The target is an SRPBCC domain-containing protein from Alphaproteobacteria.

Target sequence: MTQTQRADALDQNPVLRITRTFDAKPERVYAAFTNPGDLEKWFGPDGVNCIVHDIDPRPGGAYSFTMRGENGEEHPLSGIFKEVIKNQKLVYTWVWETGTMAGIETRVTLDFKAVSDGTELTLTHELLASETAVEMHNVGWSGSFDCLAVELINQPH

Starting antibody Fv, with heavy and light chains each numbered sequentially: VH: EVQLVESGGGLVQPGGSLRLSCAASGFTISDYYIHWVRQAPGKGLEWVASIDTDDGSTSYADSVKGRFTISADTSKNTAYLQMNSLRAEDTAVYYCARQRTLETMGRDVLLGFDYWGQGTLVTVSS VL: DIQMTQSPSSLSASVGDRVTITCRASQSIGSDLAWYQQKPGKAPKLLIYSASILQSGVPSRFSGSRSGTDFTLTISSLQPEDFATYYCQQDNWSSPLTFGQGTKVEIK

Modelled complex:
């Protein structure tokens, strides 16, 4: 970084990558991301409720959620599944309808890897377009995964 | 370079008043919450007061409510703590610190106090 | 008010040791918890925010985790510069912000 990277055409979109190990088998962790009942129990950081309107986890299938915060504000979230490998991998688009990210299409990749007595989940979130957006989603995903960890302990099967 | 510099500490008698300043540089305080945190000699950290510099809303620890007033002057990029009716137990190093929130997944999330000033000592003694 | 109870209040350790400090909230605070390091005569320094996210410029040997209302700061391999006092803080704006009482990490 001795010469500043100030060429706009060379701006690198940072990629968010989070790796977490959960105490549940890949089948159970995968189901938590595809089952409406599970999603409504854990998805979102504390103080945020996920309302699942639709989810069709197959290539070309759509999903539509509303994330409702502590103050009652609602943030519609939707996308299209691009790749679905049962119990192993999900790729889908991620588009907020409102807020500073409104209308910006991003991409989420989830890789489910069996380890010891659990699952190593790798989240890769791309096309976020700014370091601020990466931080926003790092905080949101990290808080959501803390909630998922609790749900998987309470409902291991 | 982000900096916060406290000033206005000193020796004061019980019942007296003091005004602390927190001068900010390298950022605009109107984009942040500003906090005062104190530390009595040999003791832990105690939150004192906060201001949302955007809408002017404030909050205070019960131990100082009614005696201390936090304020901000965005034109001077400076926050203040007016301390009235001072007591011996108010003796401490007073730090100012900044905090921002980040909107994520339908709520504001607090990002901790990422920059602190060096502190200013207030001694309340007869 | 939300109480933050840190454990232990002090510990002695050697360079290279794995150090674990815990903090328990008296009620749910979600992930609204920060960890700070403070050296004598210095202001606190933010290490971890949102329970588990490493502040920029903080070495990767520091990590934070949450299980319900129990929070943990871990130093995977203690270095000479890590001898300090550590504080947790719940920073939920909707209630008084509170710090734990601190954990002093001393050289053995």
């Amino acid at each position: 970084m001795t010469q500043t990277q100030r060429a706009d055409a060379l701006d690198q979109n940072p990629v968010l990558r989070i790796t977490r190990t959960f105490d549940a088998k890949p089948e159970r962790v995968y189901a938590a991301f595809t089952n409406p009942g599970d999603l409504e129990k854990w998805f979102g950081p504390d103080g945020v409720n996920c309302i699942v309107h639709d989810i069709d986890p197959r290539p070309g299938g759509a999903y539509s959620f509303t994330m409702r915060g502590e103050n009652g504000e609602e943030h519609p979230l939707s996308g299209i599944f691009k790749e679905v490998i049962k119990n192993q991998k999900l790729v889908y688009t991620w588009v907020w309808e409102t807020g500073t990210m409104a209308g910006i299409e991003t991409r989420v990749t989830l890789d489910f890897k069996a380890v010891s007595d659990g699952t190593e989940l790798t989240l890769t979130h791309e096309l976020l377009a700014s370091e601020t957006a990466v931080e926003m989603h790092n905080v949101g995903w990290s808080g959501s995964f803390d909630c998922l960890a609790v749900e998987l302990i309470n409902q291991p099967h | 370079e982000v900096q916060l510099v406290e000033s206005g500490g000193g020796l004061v008698q019980p019942g007296g008043s003091l005004r602390l300043s927190c001068a900010a540089s390298g950022f605009t305080i109107s984009d942040y919450y500003i906090h005062w945190v104190r530390q009595a000699p040999g003791k832990g950290l105690e939150w004192v007061a906060s201001i949302d510099t955007d809408d002017g809303s404030t909050s205070y620890a019960d131990s100082v409510k009614g005696r201390f007033t936090i304020s901000a002057d965005t034109s001077k990029n400076t926050a203040y703590l007016q301390m009235n009716s001072l007591r011996a137990e108010d003796t401490a190093v007073y730090y100012c610190a900044r905090q921002r929130t980040l909107e994520t997944m339908g709520r504001d999330v607090l990002l901790g106090f990422d920059y602190w000033g060096q502190g200013t000592l207030v001694t309340v003694s007869s | 008010d939300i109480q933050m109870t840190q454990s232990p209040s002090s510990l002695s350790a050697s360079v290279g040791d794995r150090v674990t400090i815990t903090c328990r909230a008296s009620q749910s605070i979600g992930s609204d918890l920060a960890w700070y390091q403070q050296k004598p005569g210095k202001a606190p320094k933010l290490l971890i925010y949102s329970a588990s996210i490493l502040q920029s410029g903080v070495p990767s040997r520091f990590s934070g985790s949450r299980s319900g209302t129990d929070f943990t700061l871990t130093i995977s391999s203690l270095q000479p510069e890590d001898f300090a006092t550590y504080y947790c803080q719940q920073d939920n704006w909707s209630s008084p912000l509170t710090f734990g009482q601190g954990t002093k990490v001393e050289i053995k």

All structures and effects on binding are computed, so they are reasonable guesses rather than measured results.

## Round 1: heavy E103D, light G30L

Heavy E103D in CDR-H3 with light G30L in CDR-L1 produces looser predicted binding than the starting design, our first baseline. Heavy Glu103 lies near the like-charged target Glu73, and aspartate keeps that charge. Leucine adds bulk where light Gly30 grazes target Asp46. The variant cannot be placed reliably, so the cause stays open.

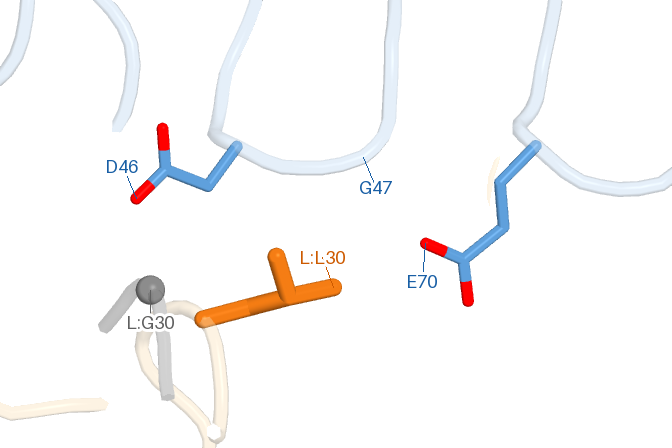
Light G30L near target Asp46, Gly47 and Glu70, with the old residue gray, the new orange and the target blue. Only one of the repeated predictions is pictured each time, with dashes for its possible hydrogen bonds; a bond that most other predictions lack is treated as absent in the text.

## Round 2: light S50R, I53E

The binder bearing light S50R and I53E, both in CDR-L2, is predicted to stick worse than the baseline. Light Ile53 rests against Asn138, Val139 and Ser142 of a target helix. Glutamate trades that packing for hydrogen bonds to Asn138 and Ser142, while light Arg50, like serine, only brushes Val139. The polar gains may not repay the lost nonpolar contact.

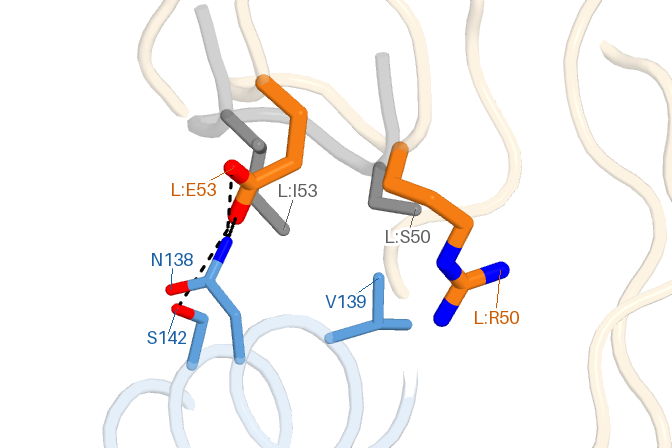
Light I53E and S50R beside target Asn138, Val139 and Ser142.

## Round 3: heavy L102D

Heavy L102D in CDR-H3 is predicted to leave binding neither stronger nor weaker. Leucine covers target Glu135, Met136 and Val139. In a shifted pose, aspartate keeps Met136 and hydrogen-bonds to target Thr100, but heavy Arg100 loses its salt bridge. Gains and losses seem to cancel, and the baseline stays.

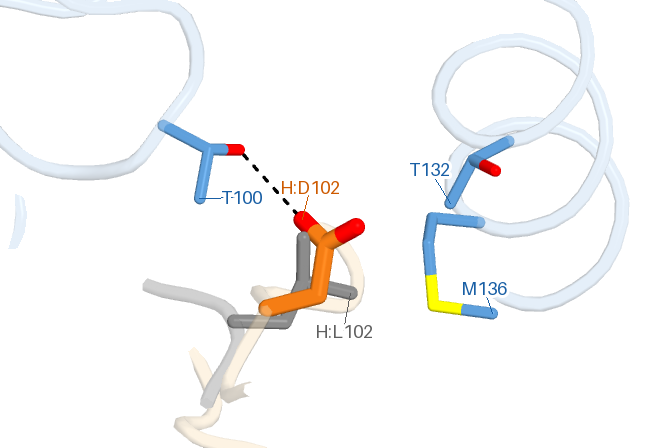
Heavy L102D near target Thr100 and Met136, with the old binder laid onto the new pose.

## Round 4: heavy R100N

Heavy R100N in CDR-H3 is expected to lower affinity sharply. Arginine forms a salt bridge with target Glu135, which the shorter, neutral asparagine cannot reproduce. That loss is a plausible cause, although the variant has no dependable pose to inspect.

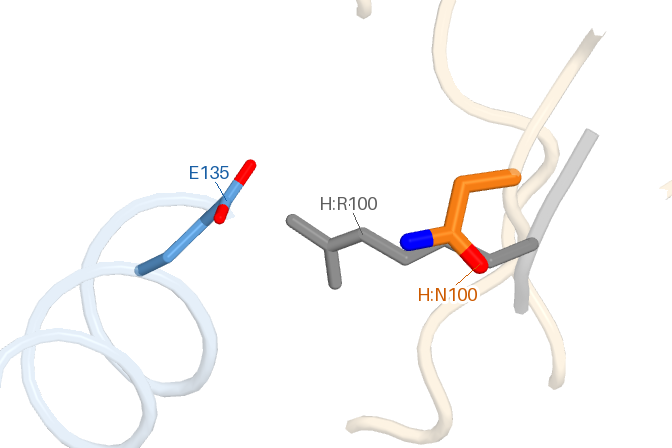
Heavy R100N beside target Glu135.

## Round 5: heavy M105F

With heavy M105F in CDR-H3, the complex is likely far tighter, and this design becomes the baseline. Methionine touches target Pro45, Trp96 and Gly140. Phenylalanine keeps these and adds Phe43, Trp94, His137 and Trp141. Its broad, rigid ring appears to fill an aromatic pocket between the target's strands and helix better than a slender, flexible chain does.

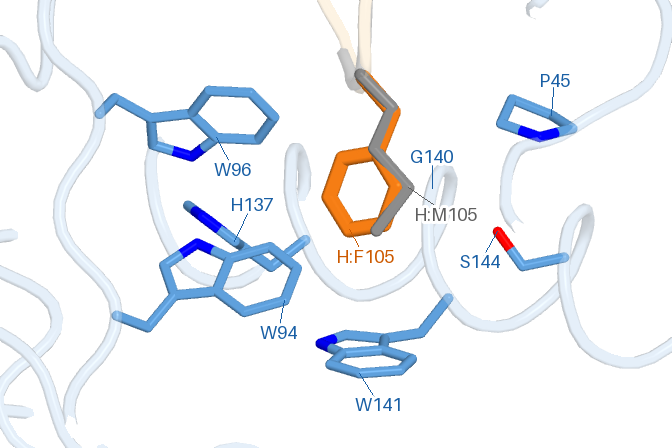
Heavy M105F among target Pro45, Trp94, Trp96, His137 and Trp141.

## Round 6: heavy F105L, R107K

The computed effect of heavy F105L with R107K is strongly unfavorable. The pose shifts, and leucine misses target Trp94, His137 and Trp141. Heavy Lys107 also loses arginine's packing against target Val48 and its hydrogen bond to the Asp46 backbone. Either CDR-H3 replacement could contribute.

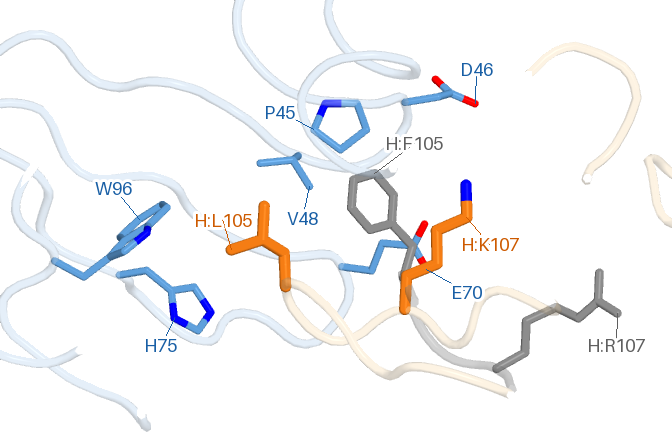
Heavy F105L and R107K near target Asp46, Val48 and Trp96, with the old binder laid onto the new pose.

## Round 7: heavy F105M, light S52Y

Heavy F105M with light S52Y produces much looser modelled binding than the baseline. In CDR-L2, tyrosine turns a faint contact with target Ser142 into packing and hydrogen-bonds to Asp146. Methionine, however, gives up target Phe43, His137 and Trp141, which may outweigh that gain.

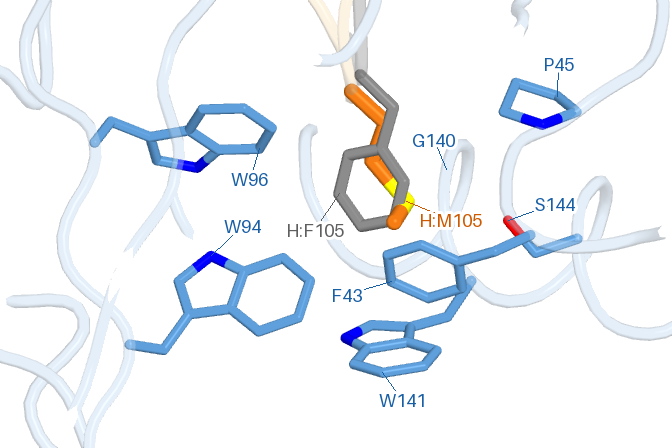
Heavy F105M among target Phe43, Trp94, Trp96 and Trp141.

## Round 8: heavy L111N, light S52N

The binder bearing heavy L111N and light S52N is predicted to hold the target far less well. Light Asn52 gains a hydrogen bond to target Asp146. Heavy Leu111 only skims target Glu135, yet the variant loses the heavy Arg100 salt bridge and contacts from heavy Leu102 and Thr104. Perhaps this leucine supports the shape of CDR-H3, though its role is not isolated.

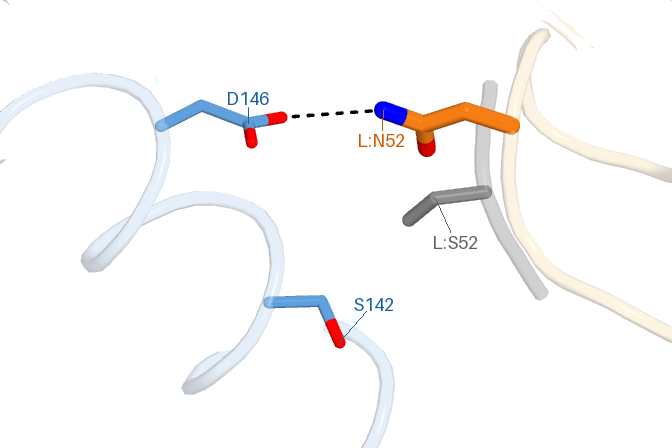
Light S52N beside target Ser142 and Asp146.

## Round 9: light D91T, S95P

Light D91T and S95P in CDR-L3 are predicted to strengthen binding, and both enter the baseline. Neither position touches the target steadily before or after, so contacts do not explain the gain. Removing a charge or stiffening the loop might help indirectly.

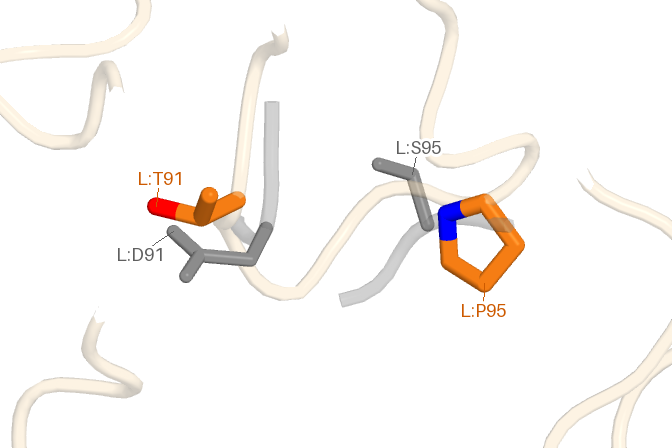
Light D91T and S95P, with no target residue close enough to draw.

## Round 10: heavy F105A, light S31G

Heavy F105A with light S31G is expected to reduce affinity greatly. In a shifted pose, alanine reaches only target His75 and Trp96, presumably leaving much of the pocket empty. In CDR-L1, glycine also removes the hydrogen bond from light Ser31 to target Asp146.

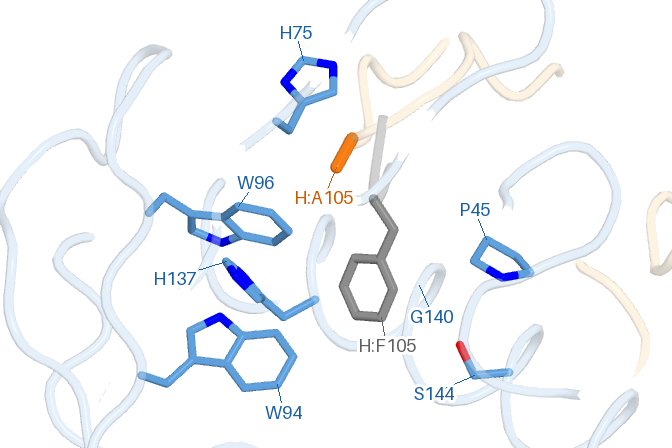
Heavy F105A among target His75, Trp94, Trp96 and His137.

## Round 11: heavy T104S, D108R

With heavy T104S and D108R in CDR-H3, the complex is likely tighter, and both are carried forward. In the outgoing baseline, heavy Thr104 only grazes the target helix. Serine hydrogen-bonds to the backbone of target Met136 and Gly140 and lies against Val139, perhaps settling closer without the methyl group. Heavy position 108 makes no steady contact either way, but its charge reversal may also matter.

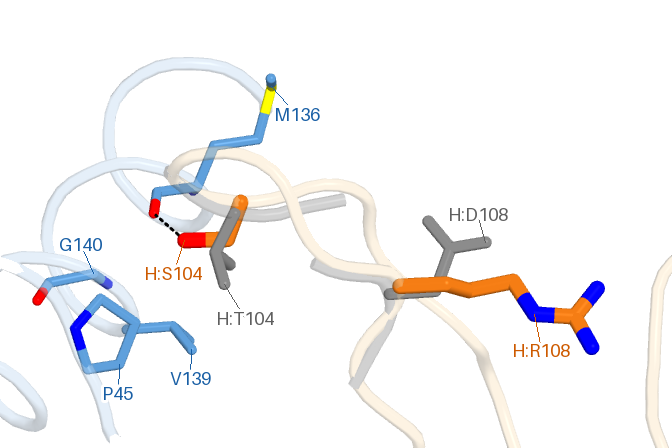
Heavy T104S and D108R, with target Met136, Val139 and Gly140.

## Round 12: heavy F105M

The predicted effect of heavy F105M alone is unfavorable. Methionine retains target Pro45 and Trp96 and picks up Val48, but loses Trp94, His137, Gly140 and Trp141. This isolated reversal supports the idea that the ring fits the pocket better.

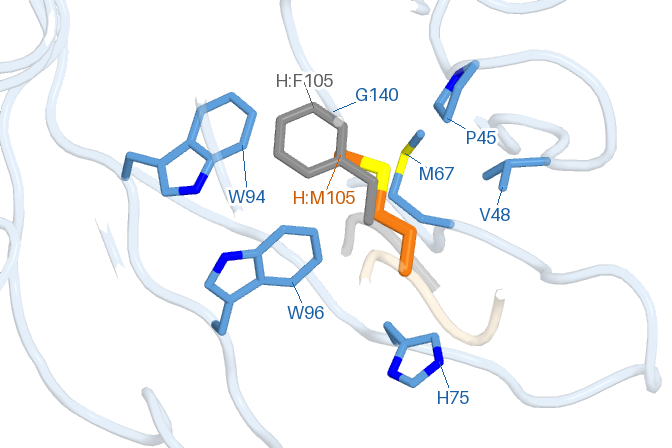
Heavy F105M among target Pro45, Val48, Trp94 and Trp96.

## Round 13: light S50P

Light S50P produces far looser computed binding than the baseline. Proline meets target Val139 more fully than serine does, but neighboring light Tyr49 loses its hydrogen bond to target Glu135. Proline's constrained backbone may distort the start of CDR-L2.

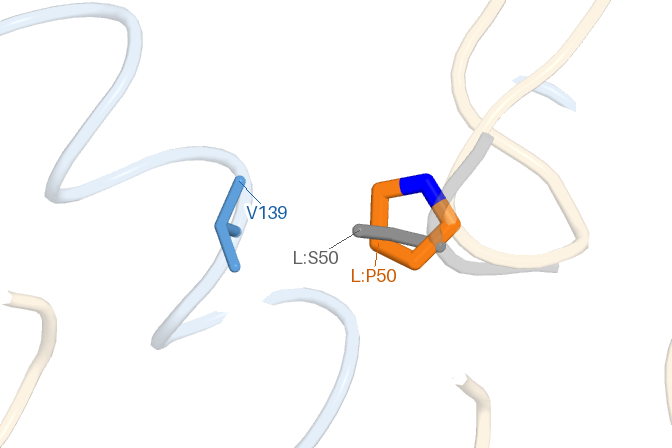
Light S50P beside target Val139.

## Round 14: light S28G, A51S

The binder bearing light S28G and A51S is predicted to stick about as well as the baseline, which is retained. Glycine in CDR-L1 drops a faint contact with target Asp46, while serine in CDR-L2 skims target Asp146 just as alanine does. These marginal contacts seem to count for little.

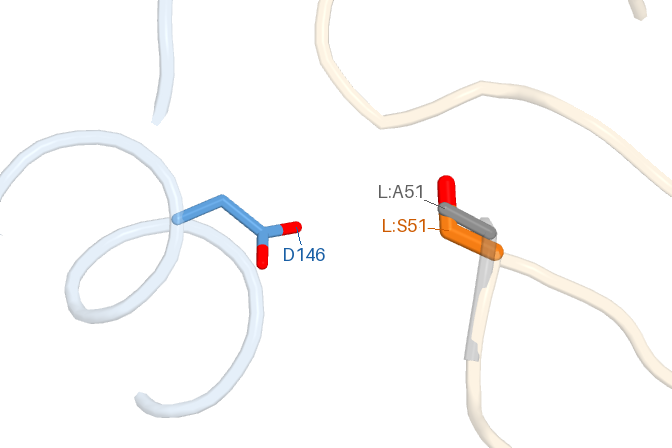
Light A51S beside target Asp146.

## Round 15: heavy L102N, light S31R

Heavy L102N with light S31R is predicted to weaken binding. Asparagine keeps target Met136 but loses leucine's packing against Glu135 and Val139. Light Arg31 exchanges serine's hydrogen bond for a salt bridge with target Asp146, yet also approaches the positive target Arg20. Lost packing, repulsion or both may be responsible.

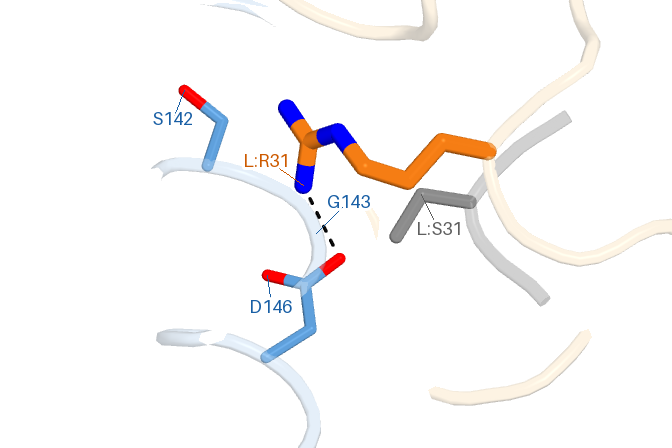
Light S31R beside target Ser142, Gly143 and Asp146.

## Round 16: light S31R, Y49L

Light S31R with the framework replacement light Y49L is expected to lower affinity. Arginine again pairs with target Asp146 close to Arg20. Leucine, lacking a hydroxyl, cannot keep tyrosine's hydrogen bond to target Glu135. Neither replacement is tested alone, so their shares are uncertain.

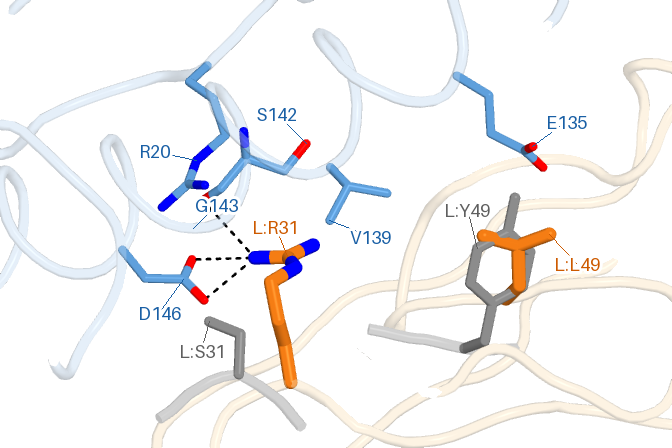
Light S31R and Y49L with target Arg20, Glu135 and Asp146.

## Round 17: heavy G106Y, light S52K

With heavy G106Y and light S52K, the complex is likely far looser. Heavy Gly106 in CDR-H3 brushes target Val48, Gly69 and His75, where tyrosine may not fit. Lysine adds positive charge where light Ser52 borders target Arg20. Without a reliable pose, both explanations are tentative.

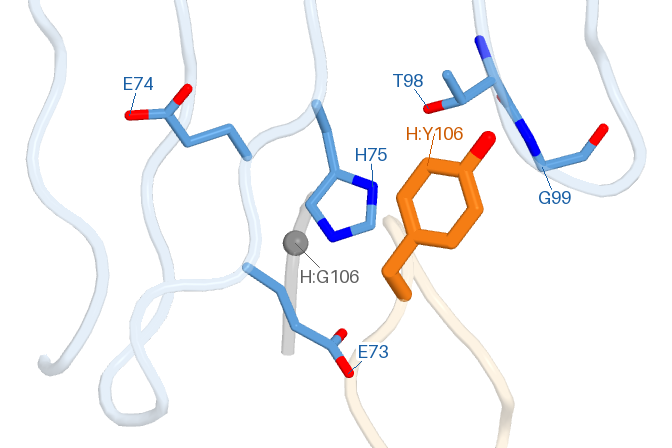
Heavy G106Y near target Glu73, His75 and Gly99, with the variant laid onto the baseline pose.

## What the target wants

The best design comes from round 11 and is predicted to bind far better than the start. It carries heavy T104S, M105F and D108R with light D91T and S95P.

Final sequence: VH: EVQLVESGGGLVQPGGSLRLSCAASGFTISDYYIHWVRQAPGKGLEWVASIDTDDGSTSYADSVKGRFTISADTSKNTAYLQMNSLRAEDTAVYYCARQRTLESFGRRVLLGFDYWGQGTLVTVSS VL: DIQMTQSPSSLSASVGDRVTITCRASQSIGSDLAWYQQKPGKAPKLLIYSASILQSGVPSRFSGSRSGTDFTLTISSLQPEDFATYYCQQTNWSPPLTFGQGTKVEIK

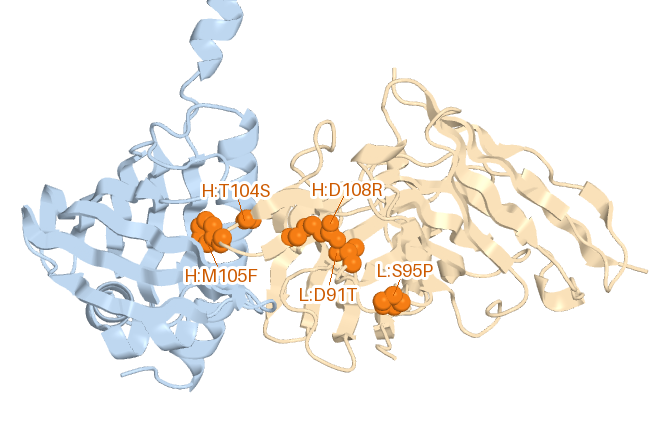
The final complex, with the target pale blue, the binder pale orange and side chains that differ from the start as orange spheres.

Above all, the predictions favor phenylalanine at heavy 105, in the pocket lined by target Trp94, Trp96, His137 and Trp141. Along the target helix, they favor heavy Arg100 and light Tyr49 as polar partners for Glu135, and a small hydroxyl side chain at heavy 104 to reach the backbone. Nonpolar heavy Leu102, heavy Val109 and light Ile53 cover target Val139, although aspartate at heavy 102 is tolerated in a shifted pose.

Around this core, the favored design keeps heavy Arg107 against target Val48, light Arg66 paired with target Asp46, and light Ser31 hydrogen-bonded to target Asp146. Light Thr91 and Pro95 appear to help as a pair without steady contact.

The predictions argue against nonaromatic replacements at heavy 105, asparagine at heavy 100 and proline at light 50. Less certainly, because the evidence comes from paired replacements, they discourage bulk at heavy 106, polarity at heavy 111 and positive charge near target Arg20. An added hydrogen bond at the rim does not appear to repay a disturbed core.